# Side-chain swaps in a minibinder against a bacterial DUF302 protein

The target is a bacterial DUF302 domain-containing protein.

Target sequence: MVTSTSTTPVPFTLGGRRRKPRASGRGVVRCHRLEYHCGNTRKFTLQDLAFGKTTSLTHDEAIARVTADLAKEGFGVLTEIDVAATMKKKLGLEMPPYRILGACNPQFAQRALEAEPQIGALLPCNVVVRTNDTGATVVEVMDPGAVLGLVGRPEITLIAAEVRSRLERVLRGV

Starting binder sequence: SDEDERQEILDEKEMNEFLQLLSEYDDRERIKEIIRTMQESARNRPELKRQVDVMQRALDKLEDDDDHQ

Computed backbone of the complex, before any changes:
């Protein structure tokens, strides 16, 4: 039995002994106690770089629907990371379902890489499917307009906008 | 001022590049959708608003050219 000698009062424990089945009213994302504002409106700067929605689909249904809708928009899923399984396997930690899908549309990718070879550091477009504190499925997408628009090149900006428009349609189907 | 003049020159150059790129689209409604999506991306990123304004100027010019054909 391994015990940490740290007596930190930090409540962050992945898969640990303090599973909260849901965090209504408290915005547990850090919070300490009061979540005086809506619990899933994260006050993170990531709202500037990503967009998403909560869905009534189950975790697996959302992954399947997102994958199918991405294909209709010309995106293949080139990479896939099961974060929850990886954390359990590597660290022995339990966490809610969390999957990252790396979506790529080859035509847009080819144009972007030709215009700016270093842009591959910002690709592919990640789509996250995860279970939140209330047990609902959330789908979140990297905002290519916000991320790639910072490159400041008109052709990259147009590619980013085209990609974002398609990802918005994918989200509407979830 | 010299800075204002330089910025206007850069903006016009960028607008013309957008104009050239957007003129290859065959559907003005797709261009409008592109601009709308970038407006959404710029909503929380003020550094992107200037570029969106420049994109809009390019679309306005394309629509003027259509009206005169």

All structures and binding effects described here come from computation, and none has been measured.

1. S41L replaces Ser41 in the binder's second helix, which hydrogen-bonds to target Asp143 and lies against Gly145 and Ala146. The variant is predicted to bind much more weakly than the starting design, which remains the baseline. No reliable pose emerges. Leucine cannot supply the hydrogen bond, and it is probably too bulky for a site so close to the target's backbone.

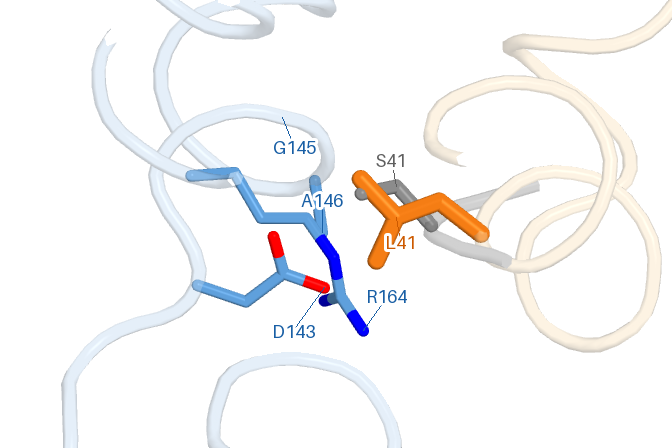
S41L overlaid on the earlier pose near target Asp143, Gly145, Ala146 and Arg164, with the old side chain gray, the new one orange and target residues blue. Each close-up shows one of several predicted models, with close polar atoms joined by dashes; the text counts only contacts that most of the models share.

2. E40R reverses the charge of a second-helix glutamate that only grazes target Arg164. This variant ranks higher and becomes the baseline. Arg40 forms a salt bridge with target Glu168, while binder Arg36 loses its own bridge to that residue and binder Ile34 eases away from Ala161 and Glu162. The new pairing appears to outweigh both these losses and the nearby positive charge of Arg164.

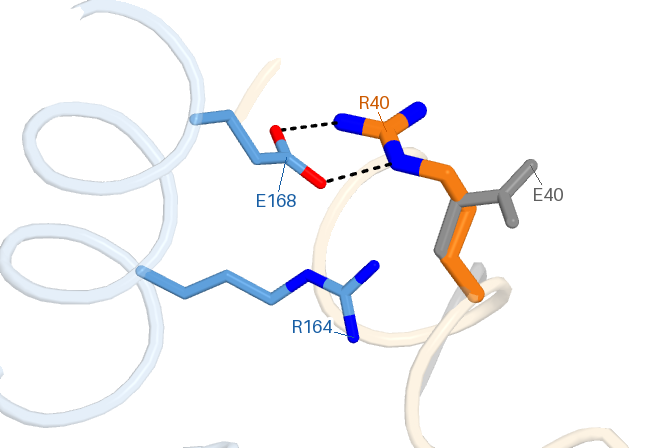
E40R beside target Arg164 and Glu168.

3. E17D shortens a first-helix residue resting on target Pro154, and M55V changes a third-helix residue at the fringe of target Thr157 and Leu158. Together they rank far lower, with no dependable placement of the binder. Aspartate and valine both favor helices less than the residues they replace, so either could be responsible.

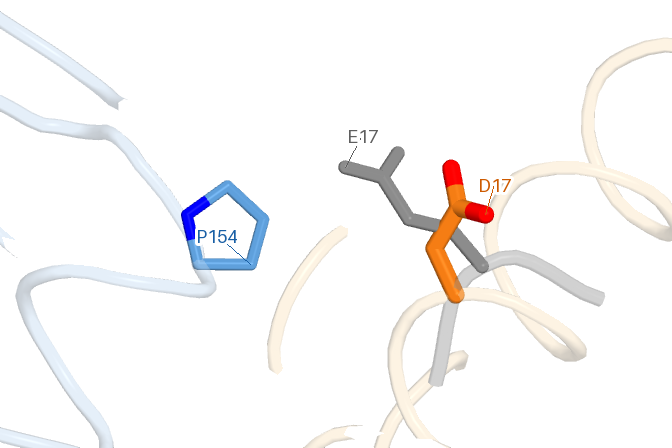
E17D next to target Pro154.

4. L48F enlarges a leucine in the binder's third helix that sits against target Ala146 and Gly149. Predicted binding is much weaker. The ring keeps those contacts and reaches Gly145 and Leu150, while binder Glu33 gains a hydrogen bond to target Ser165. The added contacts do not explain the drop, though a rigid ring may fit this shallow surface less well than leucine.

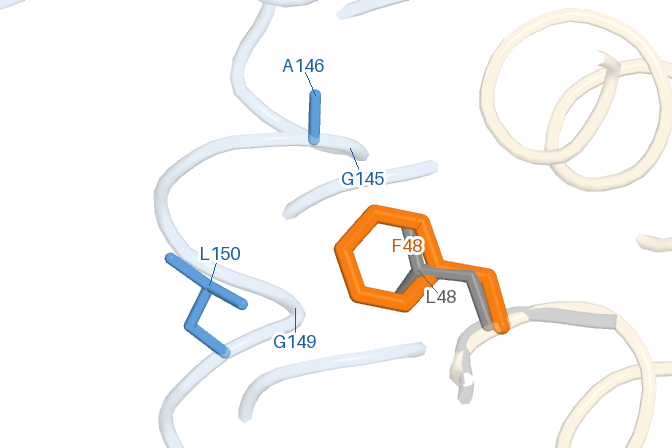
L48F with target Gly145, Ala146, Gly149 and Leu150.

5. R45K alters a binder loop arginine lying near the like charge of target Arg42, and L48E puts an acid in place of the leucine on target Ala146 and Gly149. The variant ranks far below the baseline. Lys45 only brushes target Asp48, Glu48 hardly reaches Gly145 and Ala146, and binder Phe18 and Met38 lose contact with Thr157 and Gly145, respectively. A charge on this nonpolar patch is a plausible cause, although the two swaps are not separated.

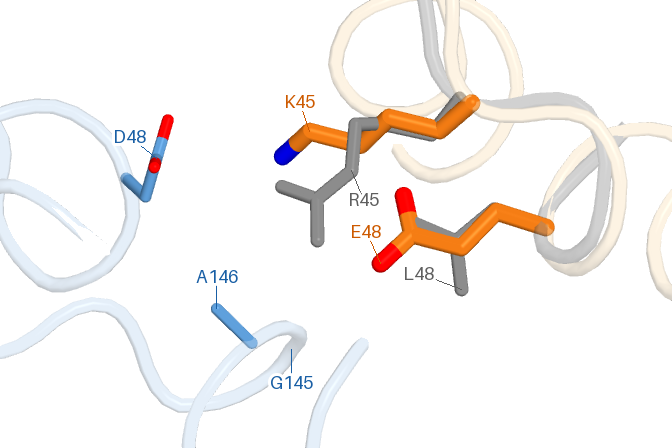
R45K and L48E near target Asp48, Gly145 and Ala146, with the old binder overlaid on the new pose.

6. E17M changes the glutamate against target Pro154, while S41W replaces the serine that, in this baseline, hydrogen-bonds to target Asp143 and Arg164 and touches Gly145. The pair is predicted to bind much more weakly, and the binder cannot be positioned with certainty. Tryptophan likely overfills the serine's site, as suspected for leucine. The effect of Met17 alone is unknown.

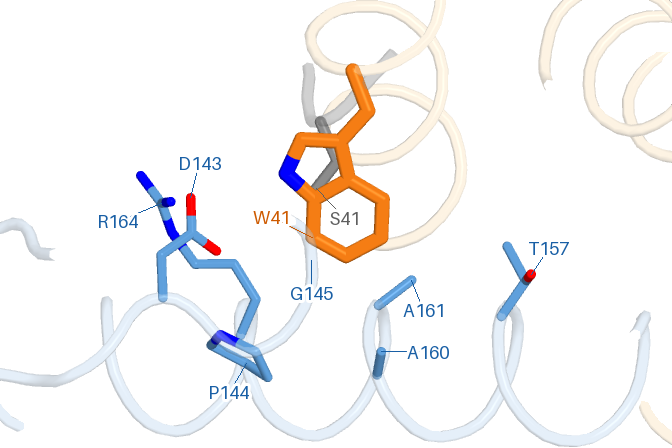
S41W among target residues including Asp143, Gly145, Thr157, Ala161 and Arg164.

7. R30Q neutralizes a second-helix arginine that forms a salt bridge with target Glu162 and lies near Arg166. It comes with R45P, in the loop near target Arg42. The combination ranks far lower and yields no trustworthy complex. Glutamine gives up the charge pairing and proline restricts the loop's backbone, and either change could disturb docking.

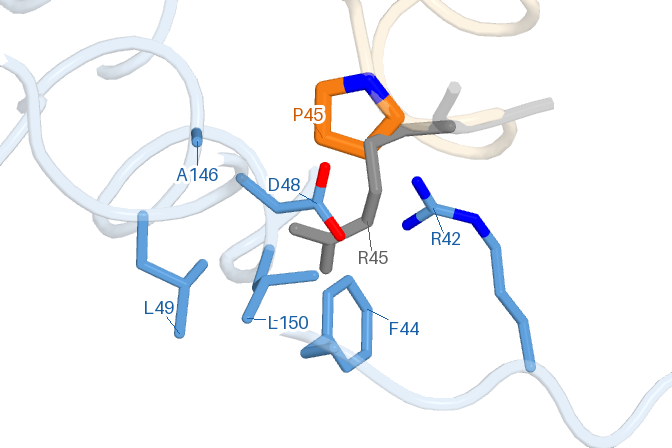
R45P near target Arg42, Phe44, Asp48, Leu49, Ala146 and Leu150.

8. I34K and T37I change neighboring turns of the second helix, where Ile34 lightly touches target Leu158, Ala161 and Glu162, and Thr37 meets Ala161 and Arg164. Binding is predicted to be much weaker, with no convincing pose. A long charged side chain and an enlarged branched one may hold the binder's helix away from the target's, but their effects cannot be told apart.

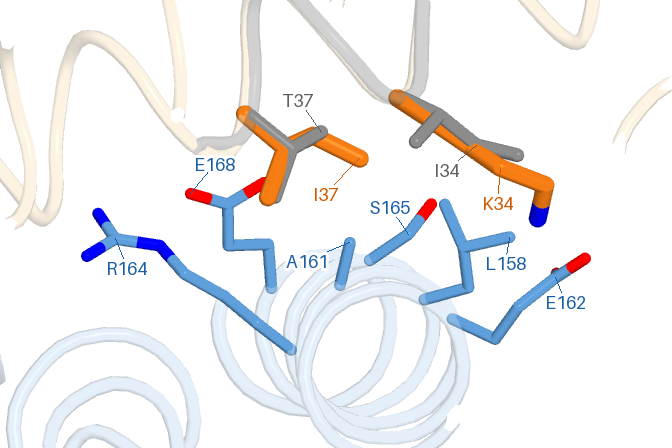
I34K and T37I overlaid on the earlier pose, facing target Leu158, Ala161, Glu162, Arg164, Ser165 and Glu168.

9. S41Q lengthens the residue hydrogen-bonded to target Asp143 and Arg164, and R45S removes the loop charge near target Arg42. The result ranks far lower, and the binding arrangement is unresolved. Glutamine can form hydrogen bonds, so if position 41 is the cause, polarity alone does not satisfy it. Ser45 may also contribute.

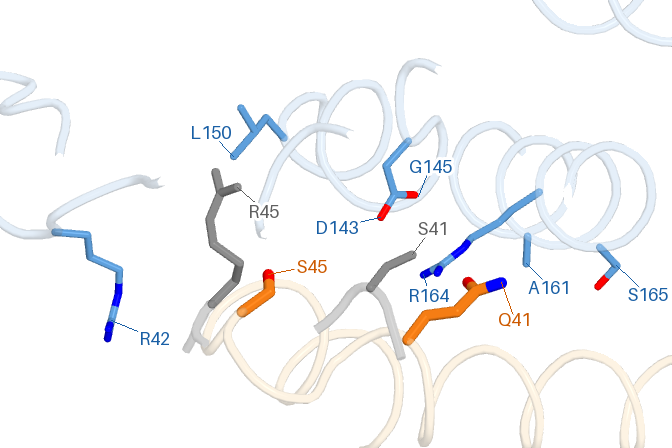
S41Q and R45S with target residues including Arg42, Asp143, Gly145, Leu150 and Arg164.

10. S41T adds a methyl group to the same serine, and M55F places a ring where methionine skims target Thr157 and Leu158. This variant is predicted to bind much more weakly. Thr41 still touches Gly145 but makes neither of the serine's hydrogen bonds, and Phe55 finds no consistent partner. Binder Met22's future site, still Leu22, loses Leu158, and Met38 and Leu48 also shed contacts, although Glu33 gains polar ones with target Ser165 and Arg169. Branching at position 41 may misalign the hydroxyl, but Phe55 could share the blame.

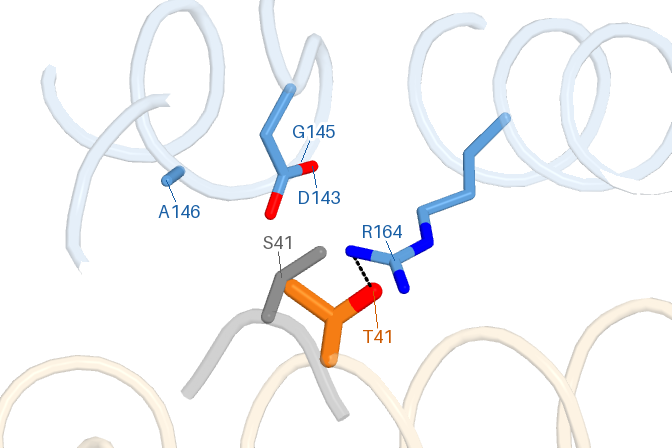
S41T beside target Asp143, Gly145, Ala146 and Arg164.

11. L22M changes a first-helix leucine in contact with target Leu158, and T37A trims the threonine against target Ala161 and Arg164. The variant is predicted to bind more tightly and becomes the baseline. Met22 has only marginal contact with Leu158, while Ala37 sits against Arg164 and Ser165. Binder Ile34 regains Ala161 and Glu162, and Arg45 hydrogen-bonds to the backbone of target Asp48. Alanine may let the helices settle closer, although this pair alone cannot assign the credit.

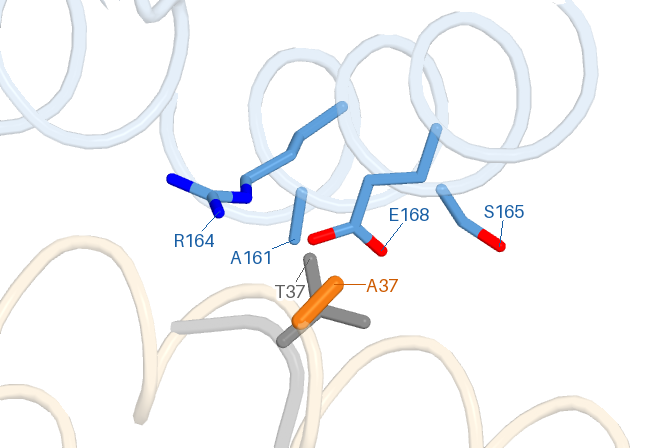
T37A facing target Ala161, Arg164, Ser165 and Glu168.

12. E14Q removes the charge from a first-helix glutamate that touches target Pro154. It ranks about level with the baseline and is not carried forward. Gln14 keeps the proline contact and adds a hydrogen bond to the backbone of target Gly152, while binder Gln51 loses its packing against Thr157. The charge seems unimportant here, and the extra bond brings no evident net gain.

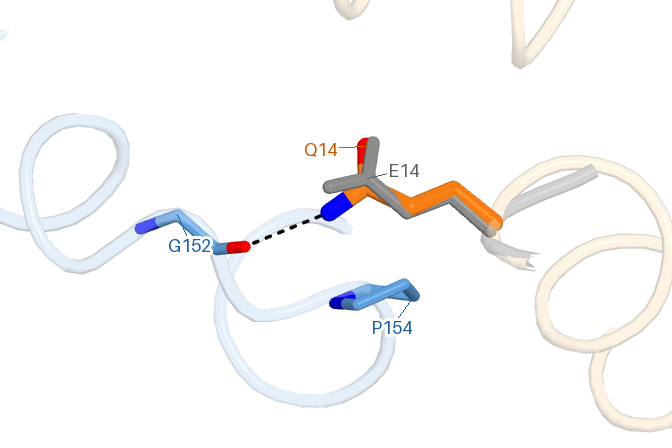
E14Q near target Gly152 and Pro154.

13. F18K replaces the first-helix ring that covers target Pro154, Thr157 and Leu158, and A37Y enlarges the alanine against target Arg164 and Ser165. The variant ranks far lower and has no well-defined pose. Lysine brings charge to a largely nonpolar contact, and tyrosine probably lacks room between the helices. Either could be sufficient.

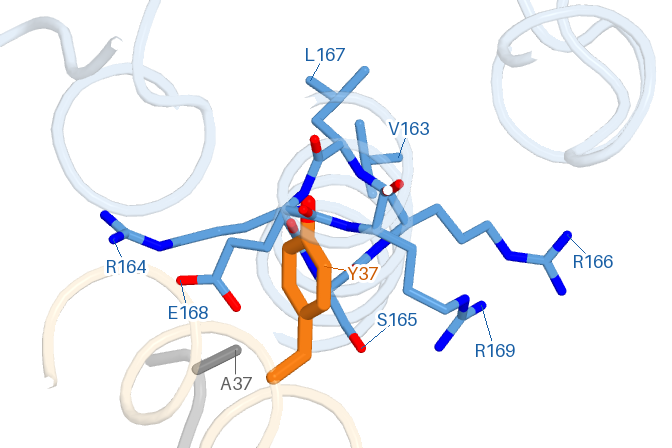
A37Y overlaid on the earlier pose beside target residues Val163 through Arg169.

14. I34A shortens the second-helix isoleucine that now contacts target Leu158, Ala161 and Glu162. Predicted binding is tighter, and this variant becomes the baseline. Ala34 retains Ala161 and Glu162, and binder Tyr25 gains packing against Glu162. A small, helix-favoring residue apparently fills this space adequately and may leave the tyrosine more room.

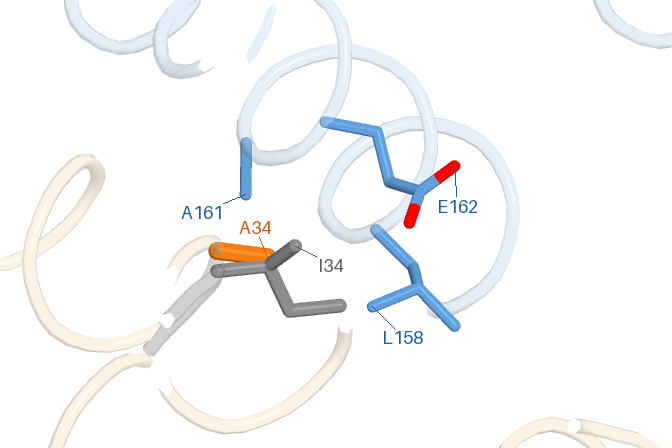
I34A against target Leu158, Ala161 and Glu162.

15. F18I replaces the ring now resting on target Pro154 and Thr157, and R40H replaces the arginine paired with target Glu168. The two swaps rank far below the baseline. Ile18 reaches only Pro154, and His40 makes just glancing contact with Arg164 and Glu168. Binder Leu21 loses Pro154 and Met38 loses Thr157, although Met22 gains Leu158. Reduced nonpolar coverage and the missing salt bridge are both likely costs, in unknown proportion.

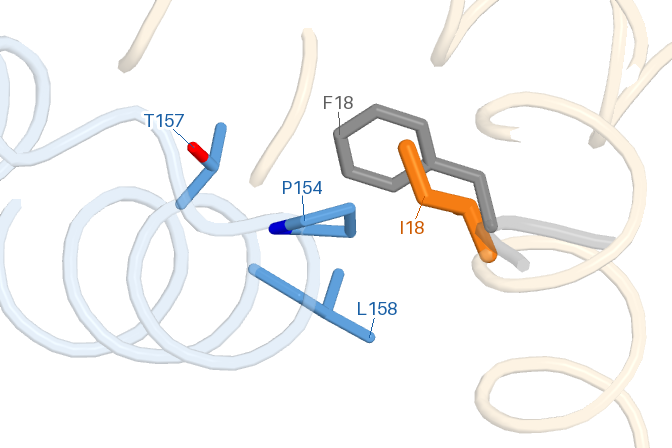
F18I near target Pro154, Thr157 and Leu158.

16. A37T restores the original threonine where alanine meets target Arg164 and Ser165. The variant is predicted to bind much more weakly. Thr37 makes a backbone hydrogen bond with Arg164 and touches Ser165 and Glu168. However, binder Glu33 loses its salt bridge to Arg169 and lies near the like charge of Glu168, while Met38 and Glu47 lose Thr157 and Leu150, respectively. The larger side chain probably shifts the helix. This single swap supports a role for Ala37 in the gain of variant 11.

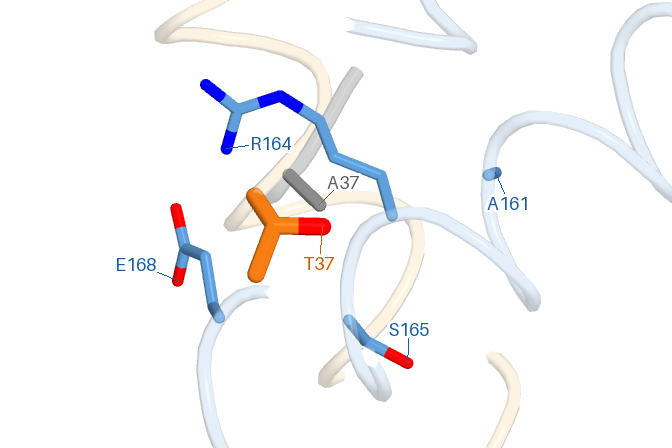
A37T with target Ala161, Arg164, Ser165 and Glu168.

17. A34N puts an amide in place of the alanine against target Ala161 and Glu162. It ranks lower than the baseline. Asn34 keeps both contacts and hydrogen-bonds to Glu162 and Ser165, and binder Phe18, Met22 and Met55 gain some packing. Binder Tyr25, however, loses its contacts with Leu158 and Glu162, including its hydrogen bond. Asparagine may compete with the tyrosine, which again suggests keeping position 34 small.

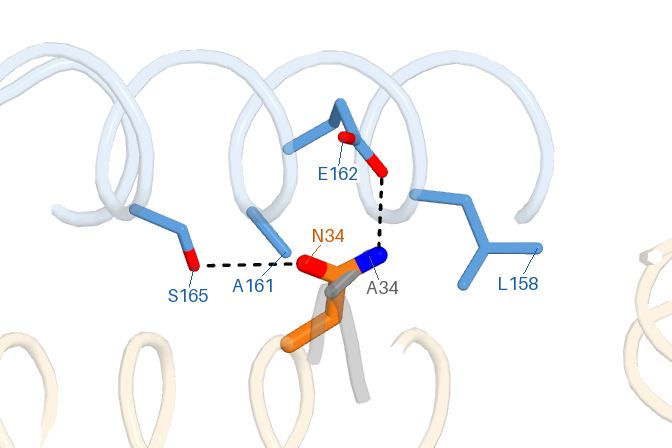
A34N among target Leu158, Ala161, Glu162 and Ser165.

18. L21R replaces a first-helix leucine lying against target Pro154 and Glu155. The variant is predicted to bind much more weakly, and no credible pose is found. Although arginine could in principle pair with Glu155, the site appears to depend more on compact nonpolar packing.

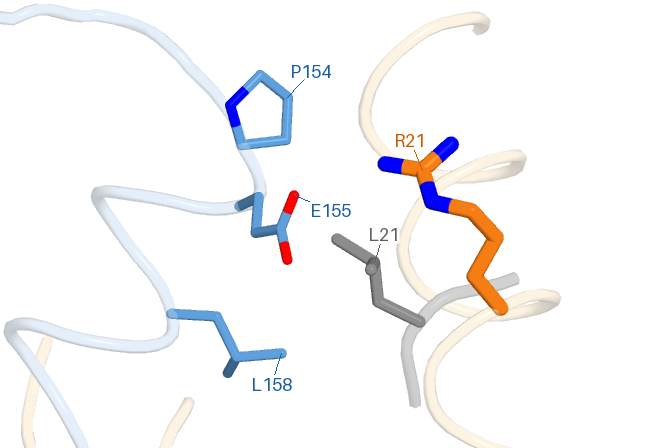
L21R overlaid on the earlier pose near target Pro154, Glu155 and Leu158.

Variant 14 is the best design overall. It carries E40R, L22M, T37A and I34A, ranks far higher than the starting design, and has a confidently predicted interface.

Final binder sequence: SDEDERQEILDEKEMNEFLQLMSEYDDRERIKEAIRAMQRSARNRPELKRQVDVMQRALDKLEDDDDHQ

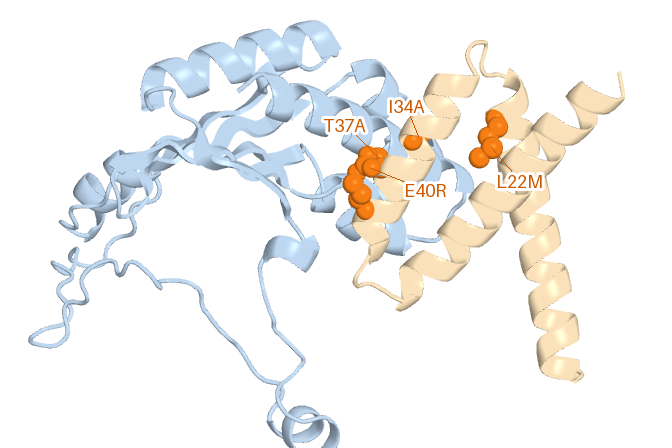
The final complex, with the target pale blue, the binder pale orange and side chains that differ from the start shown as orange spheres.

Against this target, the predictions favor a close fit along the helix running from Pro154 to Arg169. Binder positions 34 and 37 do best as alanine, facing target Ala161, Glu162, Arg164 and Ser165. Position 41 favors serine, which hydrogen-bonds to target Asp143 and Arg164. Every larger residue tried there ranks far lower, although only leucine is tested alone.

Nonpolar side chains surround these small residues. Binder Phe18 and Leu21 cover the region around target Pro154, Met38 spans Gly145, Thr157 and Ala161, and Leu48 lies on Ala146, Gly149 and Leu150. Among the polar contacts, the predictions favor arginine at binder position 40, opposite target Glu168. The final model also pairs binder Arg30 and Tyr25 with target Glu162, and binder Glu33 with target Arg169, though none of these is tested in isolation.

The predictions argue against added bulk at binder positions 34, 37, 41 and 48 and against arginine at 21. Paired swaps also caution against charge at 18 and 48. Extra contacts and hydrogen bonds do not by themselves improve predicted binding, particularly when they come at the expense of neighboring interactions.